Antibody variants against a RelE/StbE toxin

The target was the RelE/StbE replicon stabilization toxin from Gammaproteobacteria.

Target sequence: MRDYKLTKQAFKVLKLLVKNDPKVAKKIKNIINNLRNDSITGESLQGYRQFKKIRAGKYRLIYTYQEEILLIAIIEKRETVYQTFAHLAKCTNFLEK

Starting antibody Fv, with each chain numbered sequentially (H: marks heavy, L: marks light, and target residues have no prefix): VH: EVQLVQSGAEVKKPGESLKISCKGSGYTFTDYQIAWVRQMPGKGLEWMGMIDPFIDIIRYSPSFQGQVTISADKSITTAYLQWSSLKASDTAMYYCARTIAPDNDALAYWGQGTLVTVSS VL: DIVMTQTPLSSPVTLGQPASISCRSSQSLYFSLPGQRLSWLQQRPGQPPRLLIYKGSDRASGVPDRFSGSGAGTDFTLKISRVEAEDVGVYYCMQVFRFPYTFGGGTKVEIK

The two are predicted to dock like this:
Amino acid sequence: MRDYKLTKQAFKVLKLLVKNDPKVAKKIKNIINNLRNDSITGESLQGYRQFKKIRAGKYRLIYTYQEEILLIAIIEKRETVYQTFAHLAKCTNFLEK
Amino acid sequence: EVQLVQSGAEVKKPGESLKISCKGSGYTFTDYQIAWVRQMPGKGLEWMGMIDPFIDIIRYSPSFQGQVTISADKSITTAYLQWSSLKASDTAMYYCARTIAPDNDALAYWGQGTLVTVSS
Amino acid sequence: DIVMTQTPLSSPVTLGQPASISCRSSQSLYFSLPGQRLSWLQQRPGQPPRLLIYKGSDRASGVPDRFSGSGAGTDFTLKISRVEAEDVGVYYCMQVFRFPYTFGGGTKVEIK
């Protein structure tokens, strides 16, 4: 299984879900573990081909791999996930090589 | 104040079992990972493994995989390190340590250590 | 496994003089969120380790500003600008980039 890391944004949302919607939080944790063992895969994200998205109820996970480590970049509601990704991409070195 | 308080020193014979504990306080236990670090007498530090109570996973260094069991009890905010059959070579100081942040595994808070002495 | 190589093994220093400790990793420790996955620990005699530096250069809470970390990728340095008696101990670099996490072999700082 791959190692994984969460961004601060992803951790914050998942922590709130553990408290406020434990069924969705459990689903997201299962998705993370299934991504770590390559048993599932998401769809490529438009405009950012190294990132993928995957559905968890009302939420979307945006993720990528860096040096064989699974990075969970964003956990967000489907309505705002692209806006959140665009802000994070501008404010961080996601695409820096 | 973040504190990690470990169980007391142990004197054991080869073949005996042992479970040592690390109780965390002053923080939300499930937000951070707990590592176990061995220091053999007069030697450096060795990362044995860690438990992530947020996602419920455990990682072992290959050198310690199958040699020890790492676990936690979230209800009492306590991590454990255990052996089913101790060897004389397990004589060492054992530290638990908490990560600095949920997204960074640098070890910011350390227990006082548990000295384990295994002798025939 | 990522090998961490520290030099020197021993650093005897006159009080008030600087000390410099080098750490080299067998592969890059940069991860885009956040930065360099390299930390520095201090272990005073008879005490548990204490975090000094993380992310290659960020001081942990309560660490005096005479301690500074620098470097990137595979080459890292810990500097003590003016060594004090309380700085005696063993210093370790530790990578937190990829499991298994690994330490350097340690550098003993002592007063000569």

All structures and binding outcomes here were computed, and none has been checked by experiment.

H:D103A was a predicted setback against the starting design, the first baseline. In CDR-H3, H:Asp103 had rested against the target's Lys8, while the alanine variant could not be placed reliably. Losing a negative charge beside a lysine may have been the cost. The edit was dropped.

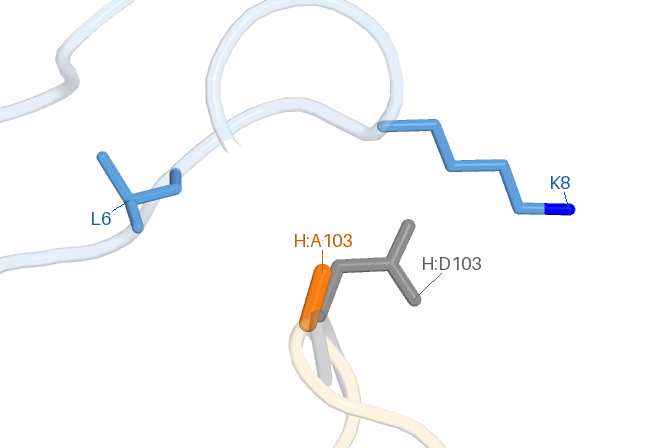
H:D103A laid onto the earlier pose near Leu6 and Lys8, with the old side chain gray, the new one orange and target residues blue. Each close-up shows one of several predicted models, with close polar atoms joined by dashes; a bond that most other predictions lack is treated as absent in the text.

With H:I55V + L:L33F on the binder, predicted binding went down. H:Ile55 in CDR-H2 had touched Tyr4, Lys29 and Ile32, and L:Leu33 in CDR-L1 had touched Phe94. The new design had no dependable pose, so neither edit could be singled out. The baseline stood.

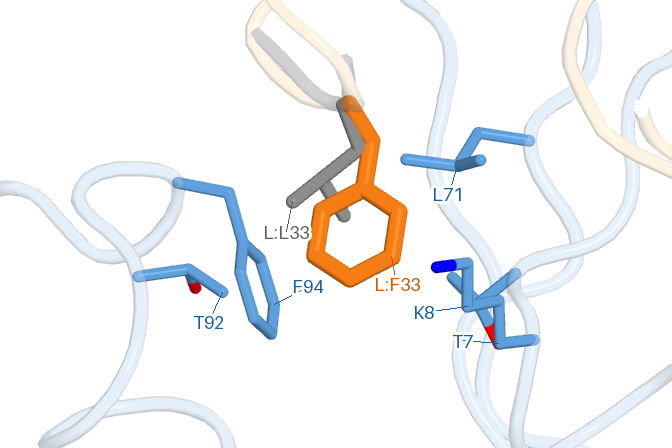
L:L33F with target residues Thr7, Lys8, Leu71, Thr92 and Phe94.

Next came L:S32Y + L:L33F, and the result was a tighter predicted binder than the baseline. L:Tyr32 kept the serine's backbone hydrogen bond to Gln66 and traded its other hydrogen bond for packing against Gln66, Leu71 and Phe94. L:Phe33 met Thr7 and Thr92 in place of Phe94. The larger side chains probably covered this partly hydrophobic surface better. Both edits were carried forward.

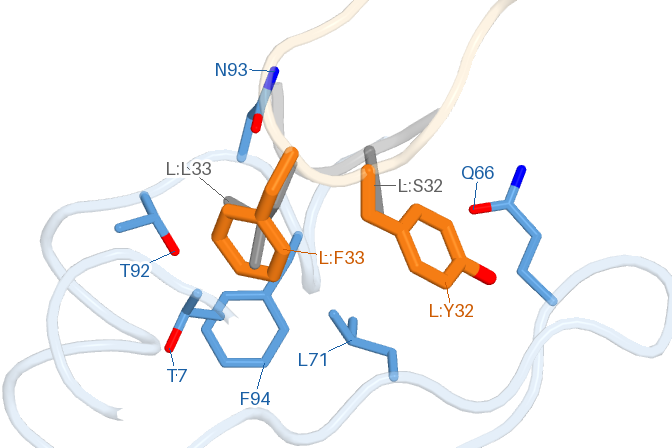
L:S32Y + L:L33F with target residues Thr7, Gln66, Leu71, Thr92 and Phe94.

The L:F33W + L:F97N variant lost predicted affinity. The tryptophan kept Thr7 and exchanged Thr92 for Phe94. In CDR-L3, L:Phe97 had lain against Glu67 and Ile69, whereas the smaller, polar asparagine only grazed Lys5 and Ile69. Either the thinner packing there or the bulkier ring at L:33 could have been responsible, and neither edit was kept.

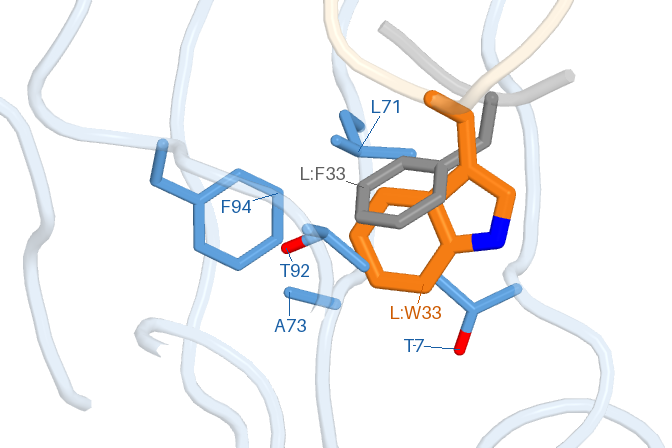
L:F33W with target residues Thr7, Leu71, Ala73, Thr92 and Phe94.

The H:F54L + L:Y32I variant showed improved binding in the prediction. H:Leu54 held the phenylalanine's contacts with Phe11, Leu14 and Lys15 on a target helix, giving up Leu6 and reaching Val18. The backbone hydrogen bond to Lys29 passed to H:Ile55. L:Ile32 packed less widely than tyrosine but kept Phe94 and the backbone bond to Gln66, and L:Gln27 gained a hydrogen bond to Glu67. Apparently neither position needed an aromatic ring. This design became the baseline.

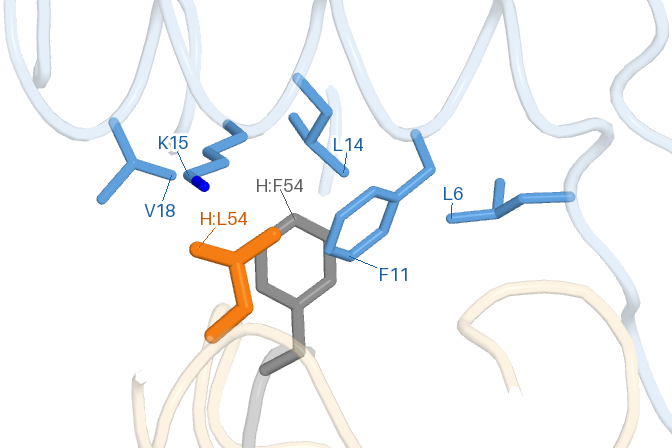
H:F54L with target residues Leu6, Phe11, Leu14, Lys15 and Val18.

L:P34L was a large predicted improvement. The proline had made no lasting contact with the target, but leucine settled against Lys5, Thr7 and Leu71. Next door, L:Phe33 left Thr7 and gained Phe51, Phe85 and Ala89. Leucine offered a longer nonpolar side chain, and removing proline's backbone constraint may also have let CDR-L1 seat its phenylalanine in that hydrophobic patch. The edit joined the baseline.

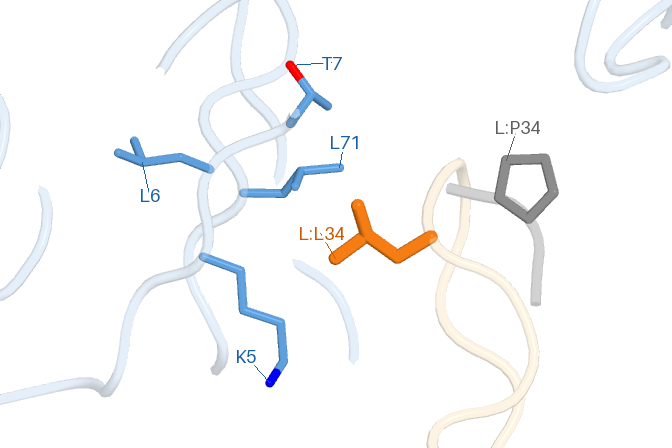
L:P34L, with the old binder laid onto the new pose, beside target residues Lys5, Leu6, Thr7 and Leu71.

With H:D52M + L:L34Y on the binder, computed binding fell sharply. Methionine replaced the hydrogen bond from H:Asp52 to Tyr4 with packing against Leu6 and Phe11. L:Tyr34 still touched Lys5 and Leu71 and hydrogen-bonded to the backbone of Leu6 and Thr7, but L:Phe33 lost Phe51, Ala73 and Phe85. The new contacts seemingly could not repay these losses, and both edits were discarded.

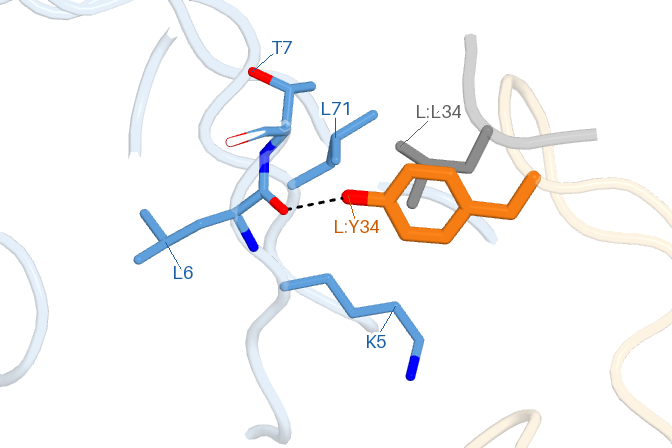
L:L34Y with target residues Lys5, Leu6, Thr7 and Leu71.

The next design carried L:V96E + L:Y101E and was predicted to bind about as tightly as the baseline. L:Glu96 kept the valine's backbone hydrogen bond to Lys5, a kind of bond that needs no particular side chain. L:Tyr101 had only brushed Asp3 and Lys5, and glutamate there found no stable partner, so little seemed lost or gained. The baseline was unchanged.

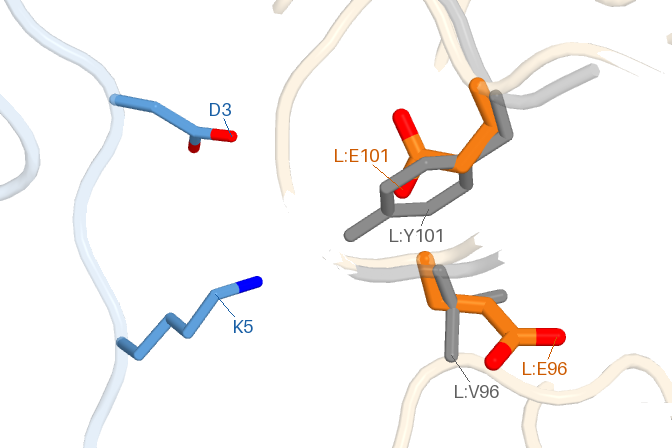
L:V96E + L:Y101E with target residues Asp3 and Lys5.

The L:F31L + L:F33L variant roughly kept its predicted affinity. L:Leu31 retained Lys5, Gln66 and Ile69 but let go of Leu71. L:Leu33 picked up Leu71 and stayed in the hydrophobic patch, though without Phe85, Ala89 and Phe94. Elsewhere, H:Asp105 gained a salt bridge to Lys5 and L:Arg98 lost its bond to the Glu67 backbone. Leucine looked an adequate substitute at both positions, but the phenylalanines stayed.

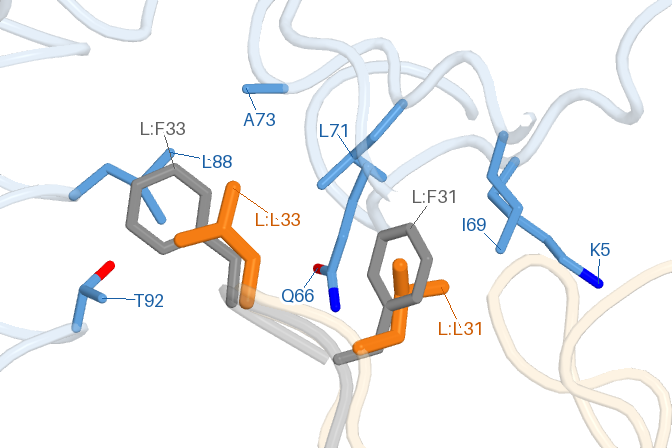
L:F31L + L:F33L with target residues including Lys5, Gln66, Ile69, Leu71 and Leu88.

The H:I55L + L:F33L variant showed essentially unchanged binding in the model. H:Ile55 had packed against Tyr4 and Lys29; leucine touched Tyr4 and Leu14 and made a backbone hydrogen bond to Lys29, while H:Leu54 lost Leu14. L:Leu33 covered less of its patch than phenylalanine had. The changes may have offset each other, and neither was adopted.

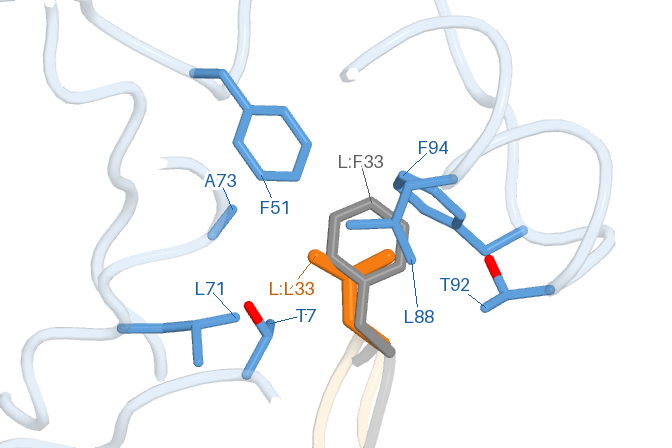
L:F33L with target residues including Phe51, Leu71, Thr92 and Phe94.

H:D103E + L:F99H was predicted to be a neutral change. Glutamate lay against Thr7 and Lys8 just as aspartate had, preserving the negative charge. Histidine kept the phenylalanine's contact with Asp3 and added a hydrogen bond to it, with no evident benefit. The baseline remained.

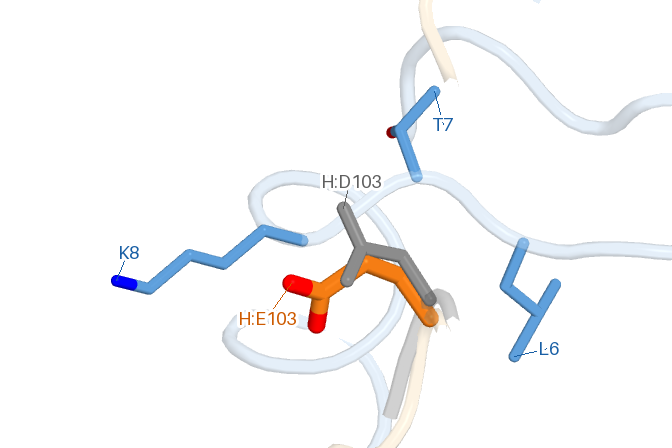
H:D103E with target residues Leu6, Thr7 and Lys8.

With H:I55D + L:F33L on the binder, predicted binding was about flat. H:Asp55 swapped packing against Tyr4 and Lys29 for a hydrogen bond to Tyr4, as H:Asp52 lost its own. H:Leu54 lost Leu14 and Val18, and L:Leu33 held a smaller patch of Phe51, Leu71, Ala73 and Phe94. The contacts did not explain why so much lost packing cost so little. These edits were set aside.

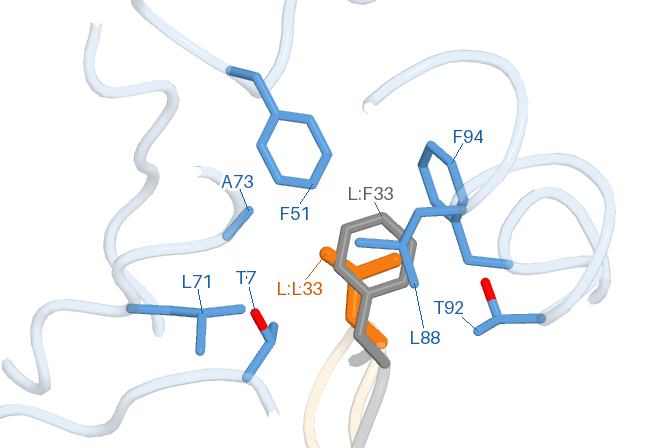
L:F33L with target residues including Phe51, Leu71, Ala73 and Phe94.

L:F97L was evaluated alone and gave a binder expected to be about as tight as the baseline. Leucine kept the backbone hydrogen bond to Lys5 and the contact with Ile69, but no longer reached Glu67. Nonpolar contact with Ile69 may therefore have mattered more than the ring itself. The baseline kept L:Phe97.

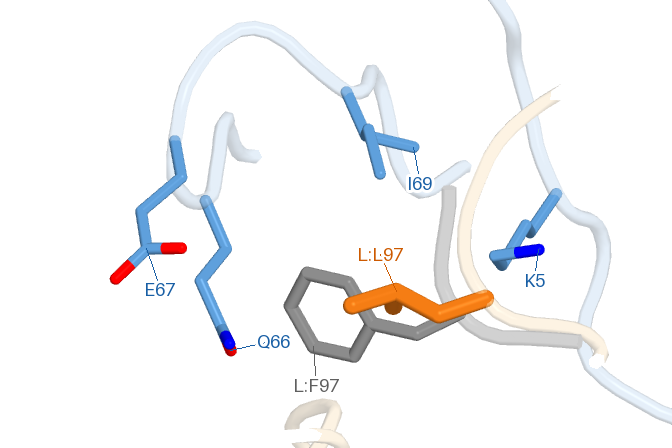
L:F97L with target residues Lys5, Gln66, Glu67 and Ile69.

The H:D103L + L:Y30T variant lost a great deal of predicted affinity. The contacts offered no explanation: H:Leu103 still met Thr7 and Lys8, and L:Thr30 kept the backbone bond to Gln66. A need for negative charge near Lys8 would fit the alanine, glutamate and leucine results together, though removing L:Tyr30 could also have contributed. Both edits were dropped.

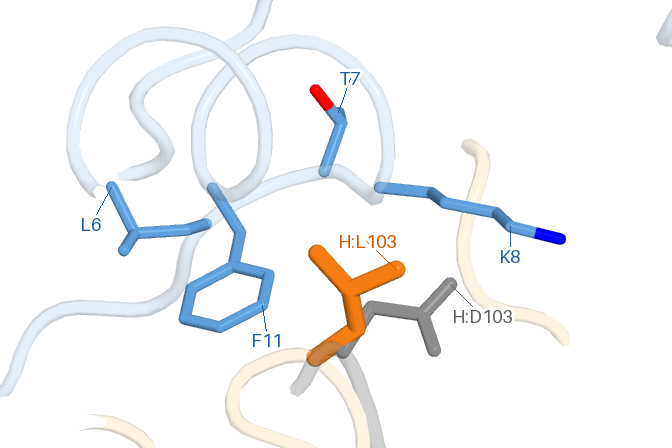
H:D103L with target residues Leu6, Thr7, Lys8 and Phe11.

The H:L54Y + L:L34Y variant showed greatly reduced binding in the prediction. Where H:Leu54 had touched Phe11, Leu14 and Val18, tyrosine reached only Val18. L:Tyr34 bonded to the Leu6 backbone but lost Thr7, and the hydrogen bonds from H:Asp52 to Tyr4 and L:Val96 to Lys5 disappeared. Both designs with L:Tyr34 had fared badly, suggesting it was too bulky, although it was never tested alone. The leucines stayed.

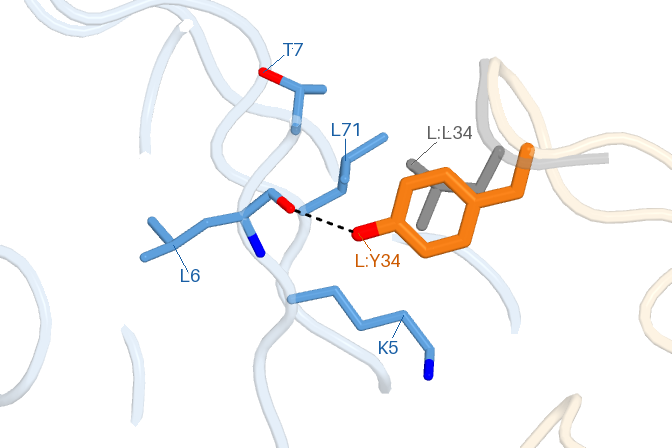
L:L34Y beside target residues Lys5, Leu6, Thr7 and Leu71.

H:I55L + L:V96S was a predicted improvement. H:Leu55 added Leu14 to the isoleucine's contacts with Tyr4 and Lys29, and L:Ser96 kept the backbone bond to Lys5. H:Asp31 also gained Phe11, and H:Ile57 gained Arg36. Fuller packing against the target's helices may have helped, but H:I55L had been neutral alongside L:F33L, so the credit belonged to the pair. Both edits were kept.

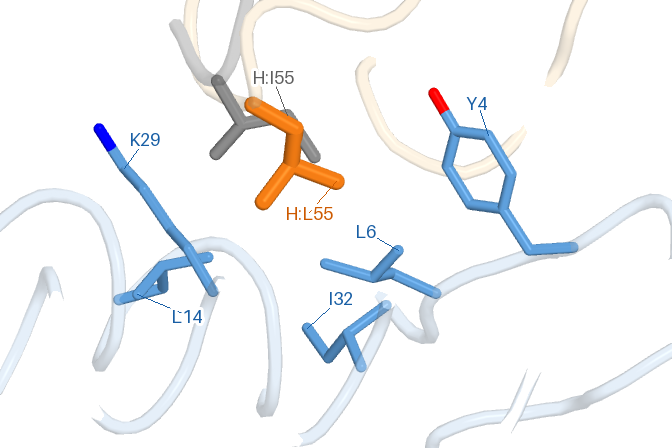
H:I55L with target residues Tyr4, Leu6, Leu14, Lys29 and Ile32.

That design was the best overall, with a confidently modelled interface and far better predicted binding than the start. It differed from the start by H:F54L + H:I55L + L:S32I + L:L33F + L:P34L + L:V96S.

Its sequence: VH: EVQLVQSGAEVKKPGESLKISCKGSGYTFTDYQIAWVRQMPGKGLEWMGMIDPLLDIIRYSPSFQGQVTISADKSITTAYLQWSSLKASDTAMYYCARTIAPDNDALAYWGQGTLVTVSS VL: DIVMTQTPLSSPVTLGQPASISCRSSQSLYFIFLGQRLSWLQQRPGQPPRLLIYKGSDRASGVPDRFSGSGAGTDFTLKISRVEAEDVGVYYCMQSFRFPYTFGGGTKVEIK

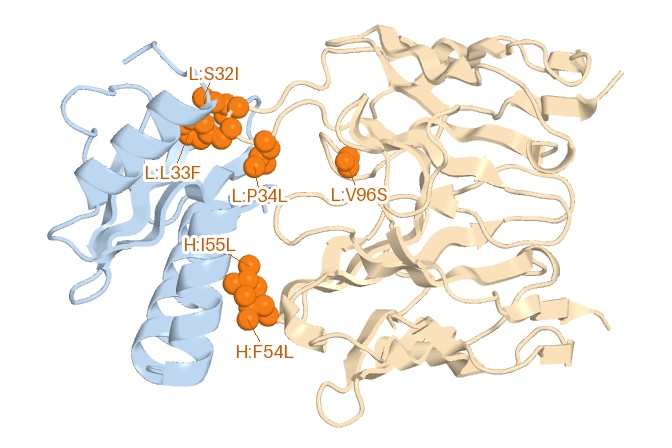
The whole final complex, with the target pale blue, the binder pale orange and side chains that differ from the start as orange spheres.

Against this target, the predictions favored a hydrophobic CDR-L1. The clearest gain came from leucine at L:34, against Lys5, Thr7 and Leu71. Beside it, phenylalanine or leucine served at L:31 near Ile69 and at L:33 in the patch around Phe51, with isoleucine at L:32 touching Phe94. CDR-L3 appeared to need a nonpolar side chain at L:97 for Ile69, while L:96, bonding through its backbone, accepted varied side chains.

On the heavy chain, the predictions favored leucine at H:54 against the helix bearing Phe11, Leu14 and Val18, leucine at the more tolerant H:55, and an acidic residue at H:103 near Lys8. The best design also kept H:Asp31 paired with Lys15 and H:Asp52 bonded to Tyr4. The predictions argued against proline at L:34 and against removing the charge at H:103. On the weaker evidence of paired edits, they also disfavored tyrosine at L:34 or H:54, methionine at H:52 and asparagine at L:97.